Biochemist: The target is inosine monophosphate cyclohydrolase from Archaeoglobus.

Its sequence is: MKVLISSSVKEGIECLAKRLAEMGYEILATEGTADYLQEKGVNALKLSEITGIAESKSIKTLHPKIYEMIFSGEIKAVVVIPYNLRENPCRENIDIGGISLLRAAAKAGVPAAYDLKSFQKLVEVLEGKKRYNAAEVFRFTSEYDRTIAEWLENEAP

The starting minibinder is: GLTLDEVESFARLAERQTETPRGKARFRRALARALAWHRRRAGAPDAEPPSALARRFLDALLAQFLRIRDIEEQGREDVDDGVLDGEVDADLDN

Folding the sequences together gives this model.
């Protein structure tokens, strides 16, 4: 049973990944996240090991195989922690692929987390202590897009 | 098992997820209290295993982060920092 992790912020994510590994999940991650986790002693499989294609900006988390694994239930949860645009807004920090994964998970009924508060809820759902609420994910992606639109309107960078 | 370094790295992630300067300051104070607590407990004659102490440390910091996020979401910036400090101490001792 796999959990997909993709985090724009690396430092600290090893604690979350260890929590999921202790619960019996295999960690599947984007290359940068997987390299970081392995450096910190956490076993993680790279997306490229599943797809057979080296990661690039346009292929990373958008590969059809990853979405098939979400919809089939092979991926049991998705953790995507995007960069905090409110602190350091710039175009390079706009997350496309990770947001798409969150939406796919929510559509498929696969639990997802996008921050530490939702990670705690995700853990409780995986433990069978709470029901999953996919609407929270769509509320997050809606607010994420609204923040980007406001930033672009104000010519921030 | 968890290590102290990993919990400190997690604390940096939690601070980055805190939205306001006051919330960040509150979290940094919680971190300082938890580090002092951990140093005292790790030096005790009957100290728990390091990974167990690190887990209690992590759980207390996560609980504090969630409290600060709730304060920010509710607009309750008048919550006394001393109350939050006491909650950190209680979490660490249990």
């Amino acid at each position: 049973m796999k959990v997909l992790i993709s985090s724009s912020v690396k430092e600290g994510i090893e604690c979350l990944a260890k929590r999921l590994a202790e619960m019996g999940y295999e960690i599947l991650a984007t290359e940068g996240t997987a390299d970081y986790l392995q450096e910190k002693g956490v076993n993680a499989l790279k997306l490229s090991e599943i797809t057979g294609i080296a990661e690039s900006k346009s292929i990373k988390t958008l590969h059809p195989k990853i979405y098939e694994m979400i919809f089939s239930g092979e991926i049991k949860a998705v953790v995507v922690i995007p960069y905090n645009l409110r602190e350091n807004p710039c175009r390079e920090n706009i997350d496309i692929g990770g947001i798409s994964l969150l939406r796919a998970a929510a559509k498929a009924g696969v639990p997802a987390a996008y921050d530490l508060k939702s990670f705690q809820k995700l853990v409780e759902v995986l433990e069978g202590k709470k029901r999953y609420n996919a609407a929270e994910v769509f509320r997050f992606t809606s607010e994420y897009d609204r923040t980007i639109a406001e930033w672009l309107e104000n010519e921030a960078p | 098992g968890l290590t102290l370094d990993e919990v400190e790295s997690f604390a940096r992630l939690a601070e980055r997820q805190t939205e306001t300067p006051r919330g960040k300051a509150r979290f940094r104070r919680a971190l300082a209290r938890a580090l002092a607590w951990h140093r005292r407990r790790a030096g005790a004659p009957d100290a728990e295993p390091p990974s167990a102490l690190a887990r209690r440390f992590l759980d207390a910091l996560l609980a504090q982060f969630l409290r600060i996020r709730d304060i920010e979401e509710q607009g309750r910036e008048d919550v006394d920092d001393g109350v939050l400090d006491g909650e950190v101490d209680a979490d660490l001792d249990n």

Structural biologist: The structures and binding effects here may be reasonable, but all are computed, not measured.

Biochemist: What does L13->H do in the binder's first helix?

Structural biologist: L13 rests against the target's V9, G12 and L116. With histidine there, predicted affinity falls sharply, so the starting sequence remains the working design. The mutant has no reliable bound structure from which to read new contacts. The likely trouble is that a polar, rigid ring makes a poor substitute for leucine on such a nonpolar patch.

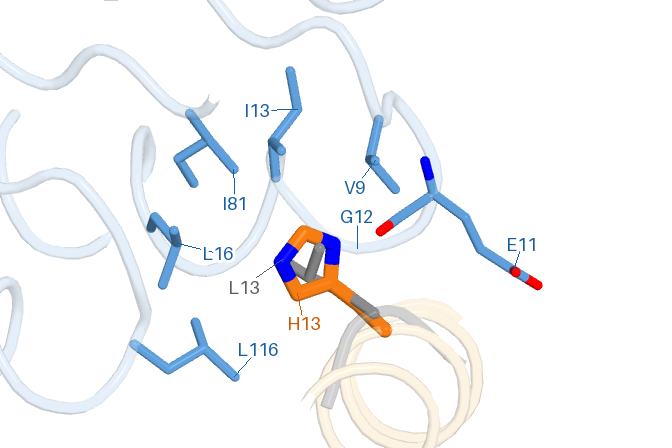
L13->H, with the old side chain in gray, the new one in orange and target residues, including V9, G12 and L116, in blue. Dashes in these pictures mark polar contacts in a single prediction; the text follows the consensus of the predictions, so the two can differ.

Biochemist: How about E6->D, earlier in the same helix?

Structural biologist: E6 lies against the target's E14 and K18 and forms a salt bridge with that lysine. The change is predicted to weaken binding, and glutamate stays. The mutant cannot be placed on the target with confidence. Aspartate keeps the charge but is one carbon shorter, so it may struggle to reach the lysine.

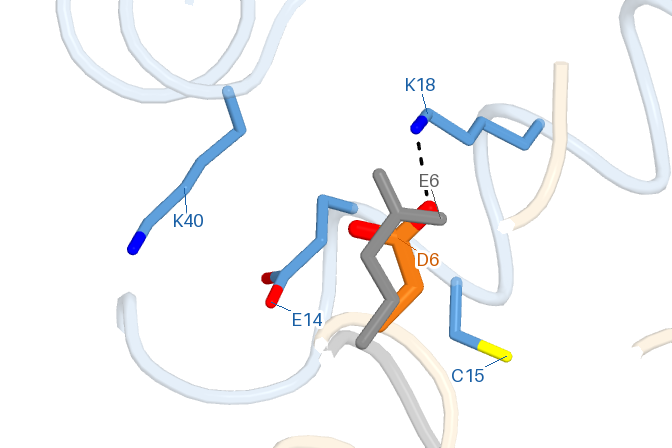
E6->D beside target residues E14, C15, K18 and K40.

Biochemist: One turn along from there, what happens with F10->R?

Structural biologist: The F10 ring nestles against C15, L16 and L116, all in target helices. Arginine is computed to be strongly unfavorable and is not kept. No trustworthy complex emerges, but the swap probably gives up hydrophobic packing while pushing a charge into a place with little water to stabilize it.

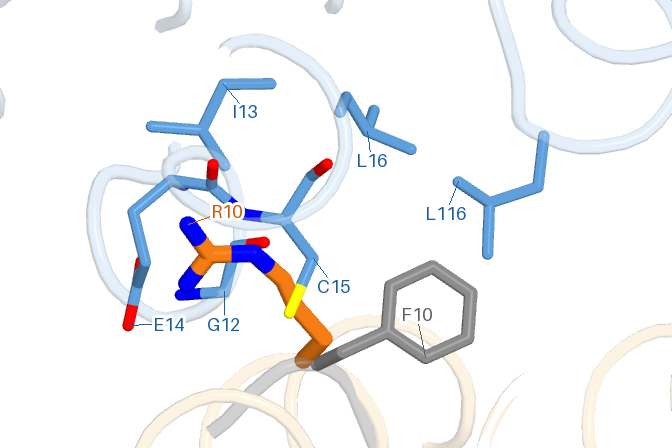
F10->R laid onto the working design's pose, with target residues including C15, L16 and L116.

Biochemist: And L58->V, in the binder's third helix?

Structural biologist: L58 makes no consistent contact with the target. Predicted affinity rises greatly, and this mutant becomes the working design. The valine only grazes the target's C15, and the binder's L13 loses its contact with the target's V9, so the contacts don't explain a gain this large. A smaller side chain might let the binder's helices settle better, but that is conjecture.

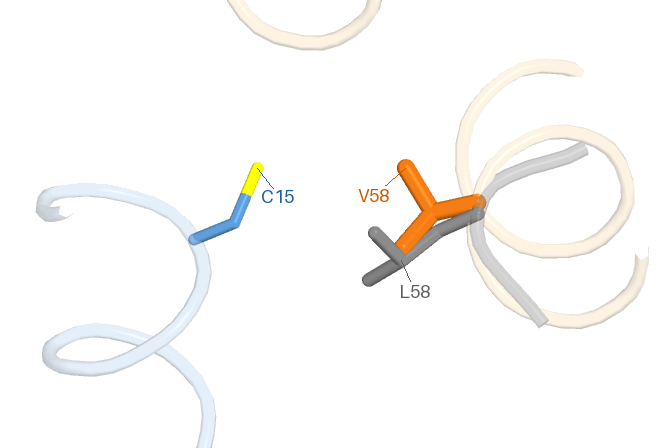
L58->V near the target's C15.

Biochemist: What about L2->E, in the loop that begins the binder?

Structural biologist: In the working design, L2 leans on the target's C15 and K18. Predicted affinity is about the same with glutamate, so leucine is retained. The new side chain finds no lasting partner, and nearby contacts shift. The binder's G1 loses its hydrogen bond to the target's K18, the binder's E6 packs against that lysine instead of the target's E14, and the binder's S9 gains a hydrogen bond to the backbone of the target's G12. These gains and losses may roughly cancel.

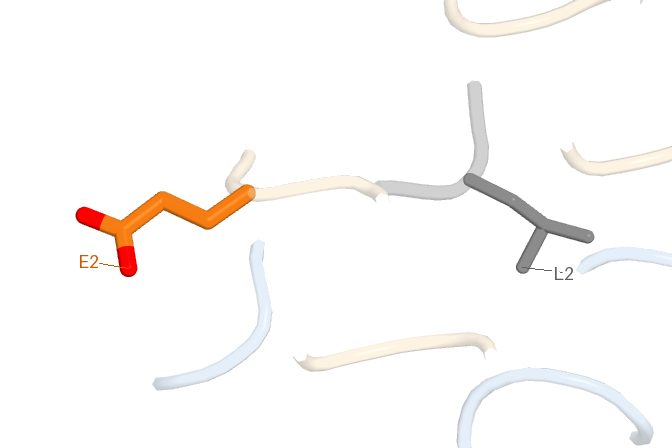
L2->E, with the earlier binder laid onto the mutant's pose.

Biochemist: How does E73->D fare in the third helix?

Structural biologist: E73 forms a salt bridge with the target's K117. The change is computed to be neutral, and the working design keeps glutamate. Aspartate makes the same bridge, perhaps because the flexible lysine can adjust to a shorter partner. The same shortening was unfavorable at binder position 6, so its effect depends on the surroundings.

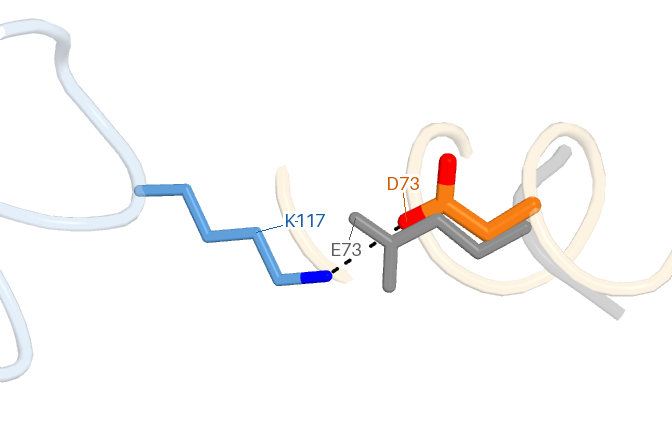
E73->D with the target's K117.

Biochemist: What comes of L62->M, also in that helix?

Structural biologist: L62 just brushes the target's Q120. Methionine is predicted to strengthen binding, and it joins V58 in the working design. It packs against both L116 and Q120 of the target. In addition, the binder's V58 now sits against the target's C15, and the binder's F65 against the target's K117. The longer, unbranched side chain probably fills space that leucine could not reach.

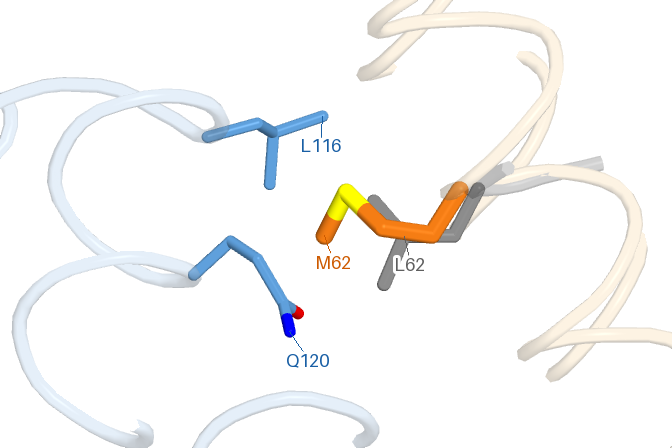
L62->M with target residues L116 and Q120.

Biochemist: Back in the first helix, what does F10->K do?

Structural biologist: F10 still covers the target's C15, L16 and L116. Predicted affinity falls steeply with lysine, so phenylalanine stays. As with arginine, there is no dependable bound arrangement to inspect. Together, the two mutants suggest that this patch rejects a positive charge, though they don't tell us whether another large hydrophobic residue could replace the ring.

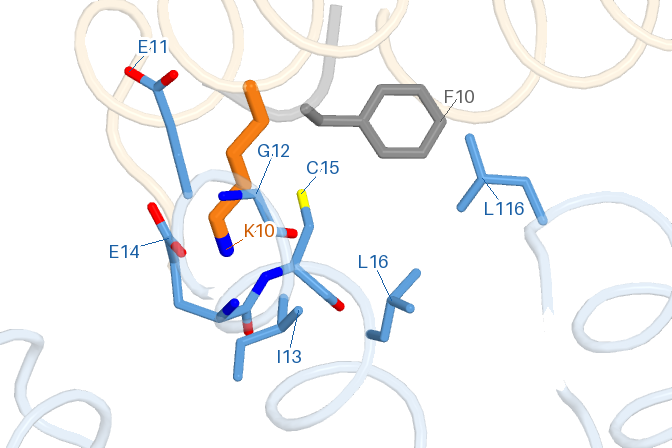
F10->K laid onto the working design's pose, among target residues including G12, C15, L16 and L116.

Biochemist: And F57->M, next to the valine in the third helix?

Structural biologist: F57 has no stable contact with the target. The change is computed to be favorable and is carried forward with V58 and M62. Methionine doesn't engage the target either. Elsewhere, the binder's R55 is no longer close to the target's R19, and the binder's V58 loses its packing against the target's C15. Separating two positive charges could help, so the benefit may come indirectly, through a shift in how this helix sits.

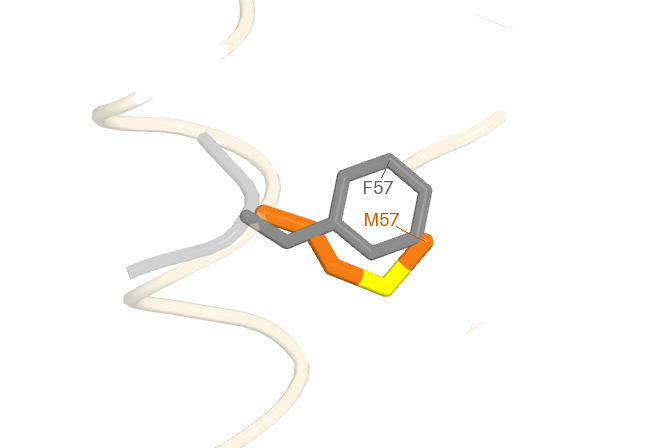
F57->M in the binder, with no target residue near enough to be drawn.

Biochemist: What happens with E15->L in the binder's first helix?

Structural biologist: That glutamate has no regular partner on the target. Predicted affinity holds about level, and the change is not adopted. Leucine finds no partner either, so its added hydrophobic surface presumably has nothing on the target to cover.

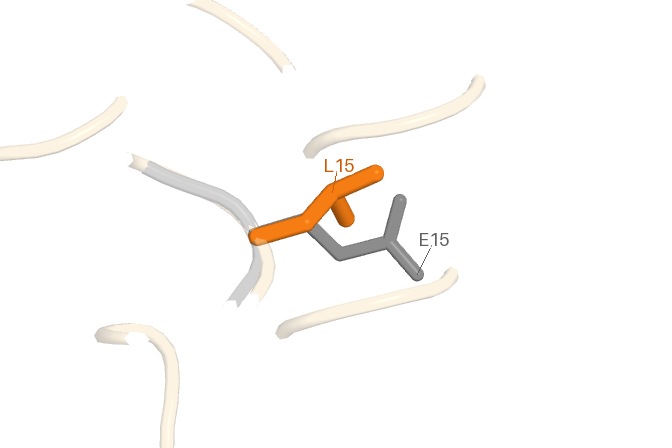
E15->L in the binder, with no target residue close enough to appear.

Biochemist: How about G1->N, at the binder's amino terminus?

Structural biologist: G1 hydrogen-bonds through its backbone to the target's K18. The change makes no appreciable difference to predicted binding, so glycine remains. Asparagine preserves that bond, which makes sense for an interaction that needs no side chain.

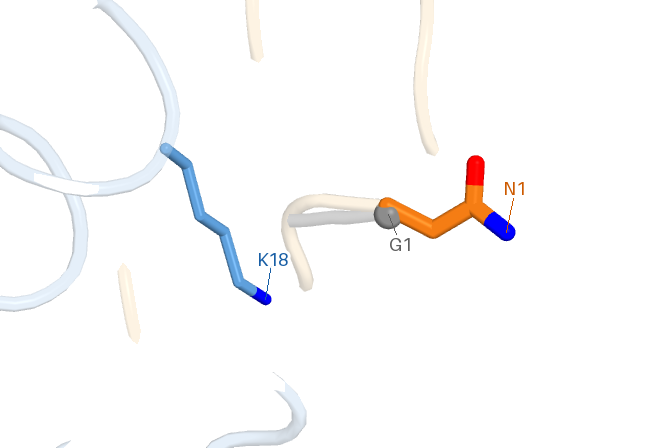
G1->N beside the target's K18.

Biochemist: What does H38->N do in the binder's second helix?

Structural biologist: H38 makes no sustained contact with the target. This mutant is computed to bind about as well as the working design, which keeps its histidine. Asparagine also stays out of the interface, the likely reason the swap matters so little.

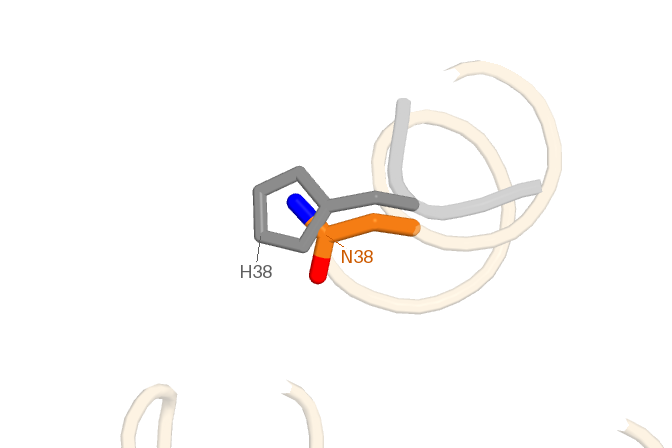
H38->N in the binder, with no target residue within drawing range.

Biochemist: And L66->S, in the third helix?

Structural biologist: L66 lies across the target's K117 and Q120. Serine is predicted to weaken binding, so leucine stays. The serine forms a hydrogen bond with Q120, but the packing is gone. Lysine and glutamine have nonpolar stems beneath their polar tips, and covering these is probably worth more than a hydrogen bond that must compete with water.

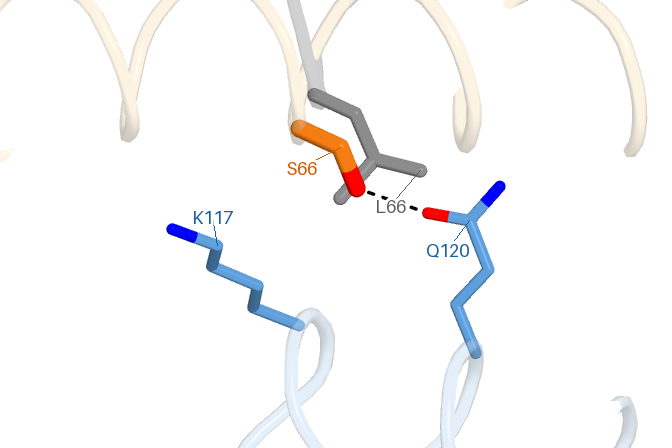
L66->S with target residues K117 and Q120.

Biochemist: What about A14->V in the binder's first helix?

Structural biologist: A14 makes only glancing contact with the target's L116. Predicted affinity falls with valine, and alanine is kept. Valine does pack against L116, but the binder's F10 loses its own contact with that residue. The added bulk seems to displace a more useful interaction than the one it creates.

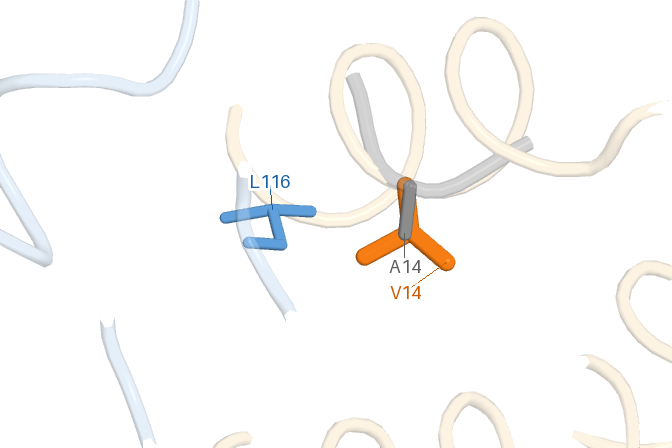
A14->V next to the target's L116.

Biochemist: How does Q17->H fare, a turn farther along?

Structural biologist: Q17 sits against the target's D115 and L116 and hydrogen-bonds to the L116 backbone. Histidine is computed to be unfavorable, so glutamine remains. The ring touches both target residues, but the hydrogen bond is lost. It probably cannot place a polar atom where glutamine's flexible amide does.

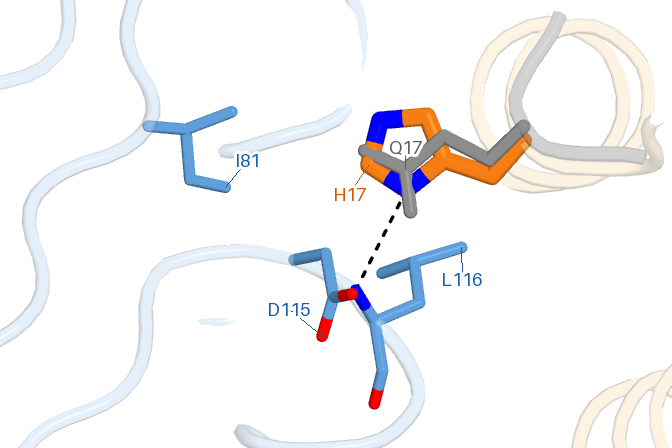
Q17->H with target residues I81, D115 and L116.

Biochemist: Which design comes out best overall?

Structural biologist: The one carrying L58->V, L62->M and F57->M. Its predicted binding is far stronger than that of the starting design, and its interface is modelled with confidence.

Its sequence is: GLTLDEVESFARLAERQTETPRGKARFRRALARALAWHRRRAGAPDAEPPSALARRMVDALMAQFLRIRDIEEQGREDVDDGVLDGEVDADLDN

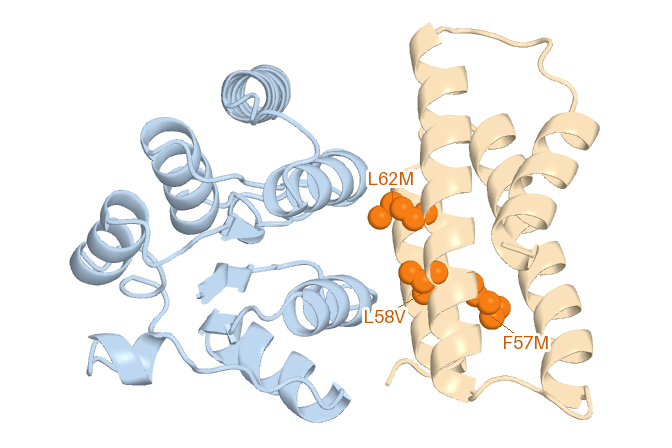
The whole final complex, with the target in pale blue, the binder in pale orange and the side chains of M57, V58 and M62 as orange spheres.

Biochemist: So what does this target want from a binder?

Structural biologist: The predictions favor hydrophobic cover around the target's L116 and C15. The binder's first helix supplies F10 and L13, and its third supplies M62 and F65, with methionine preferred over leucine at 62. Next to them, the binder's L66 covers the target's K117 and Q120. At binder positions 57 and 58, methionine and valine are favored over the bulkier originals, apparently for indirect reasons.

Around that center, the predictions favor polar side chains with suitable reach: glutamine at binder position 17 for the target's L116 backbone, glutamate at 6 for the target's K18, and either acid at 73 for the target's K117. The binder's R12, R16 and R55 also form modelled salt bridges with the target's E11, E87 and E22, respectively, though no mutant tests them or F65. The changes tried at binder positions 1, 2, 15 and 38 matter little.

The largest predicted losses come from a positive charge at binder position 10 or histidine at 13. The predictions also argue against shortening the acid at 6, adding bulk at 14, giving up the hydrogen bond at 17 and trading the packing at 66 for a small polar side chain.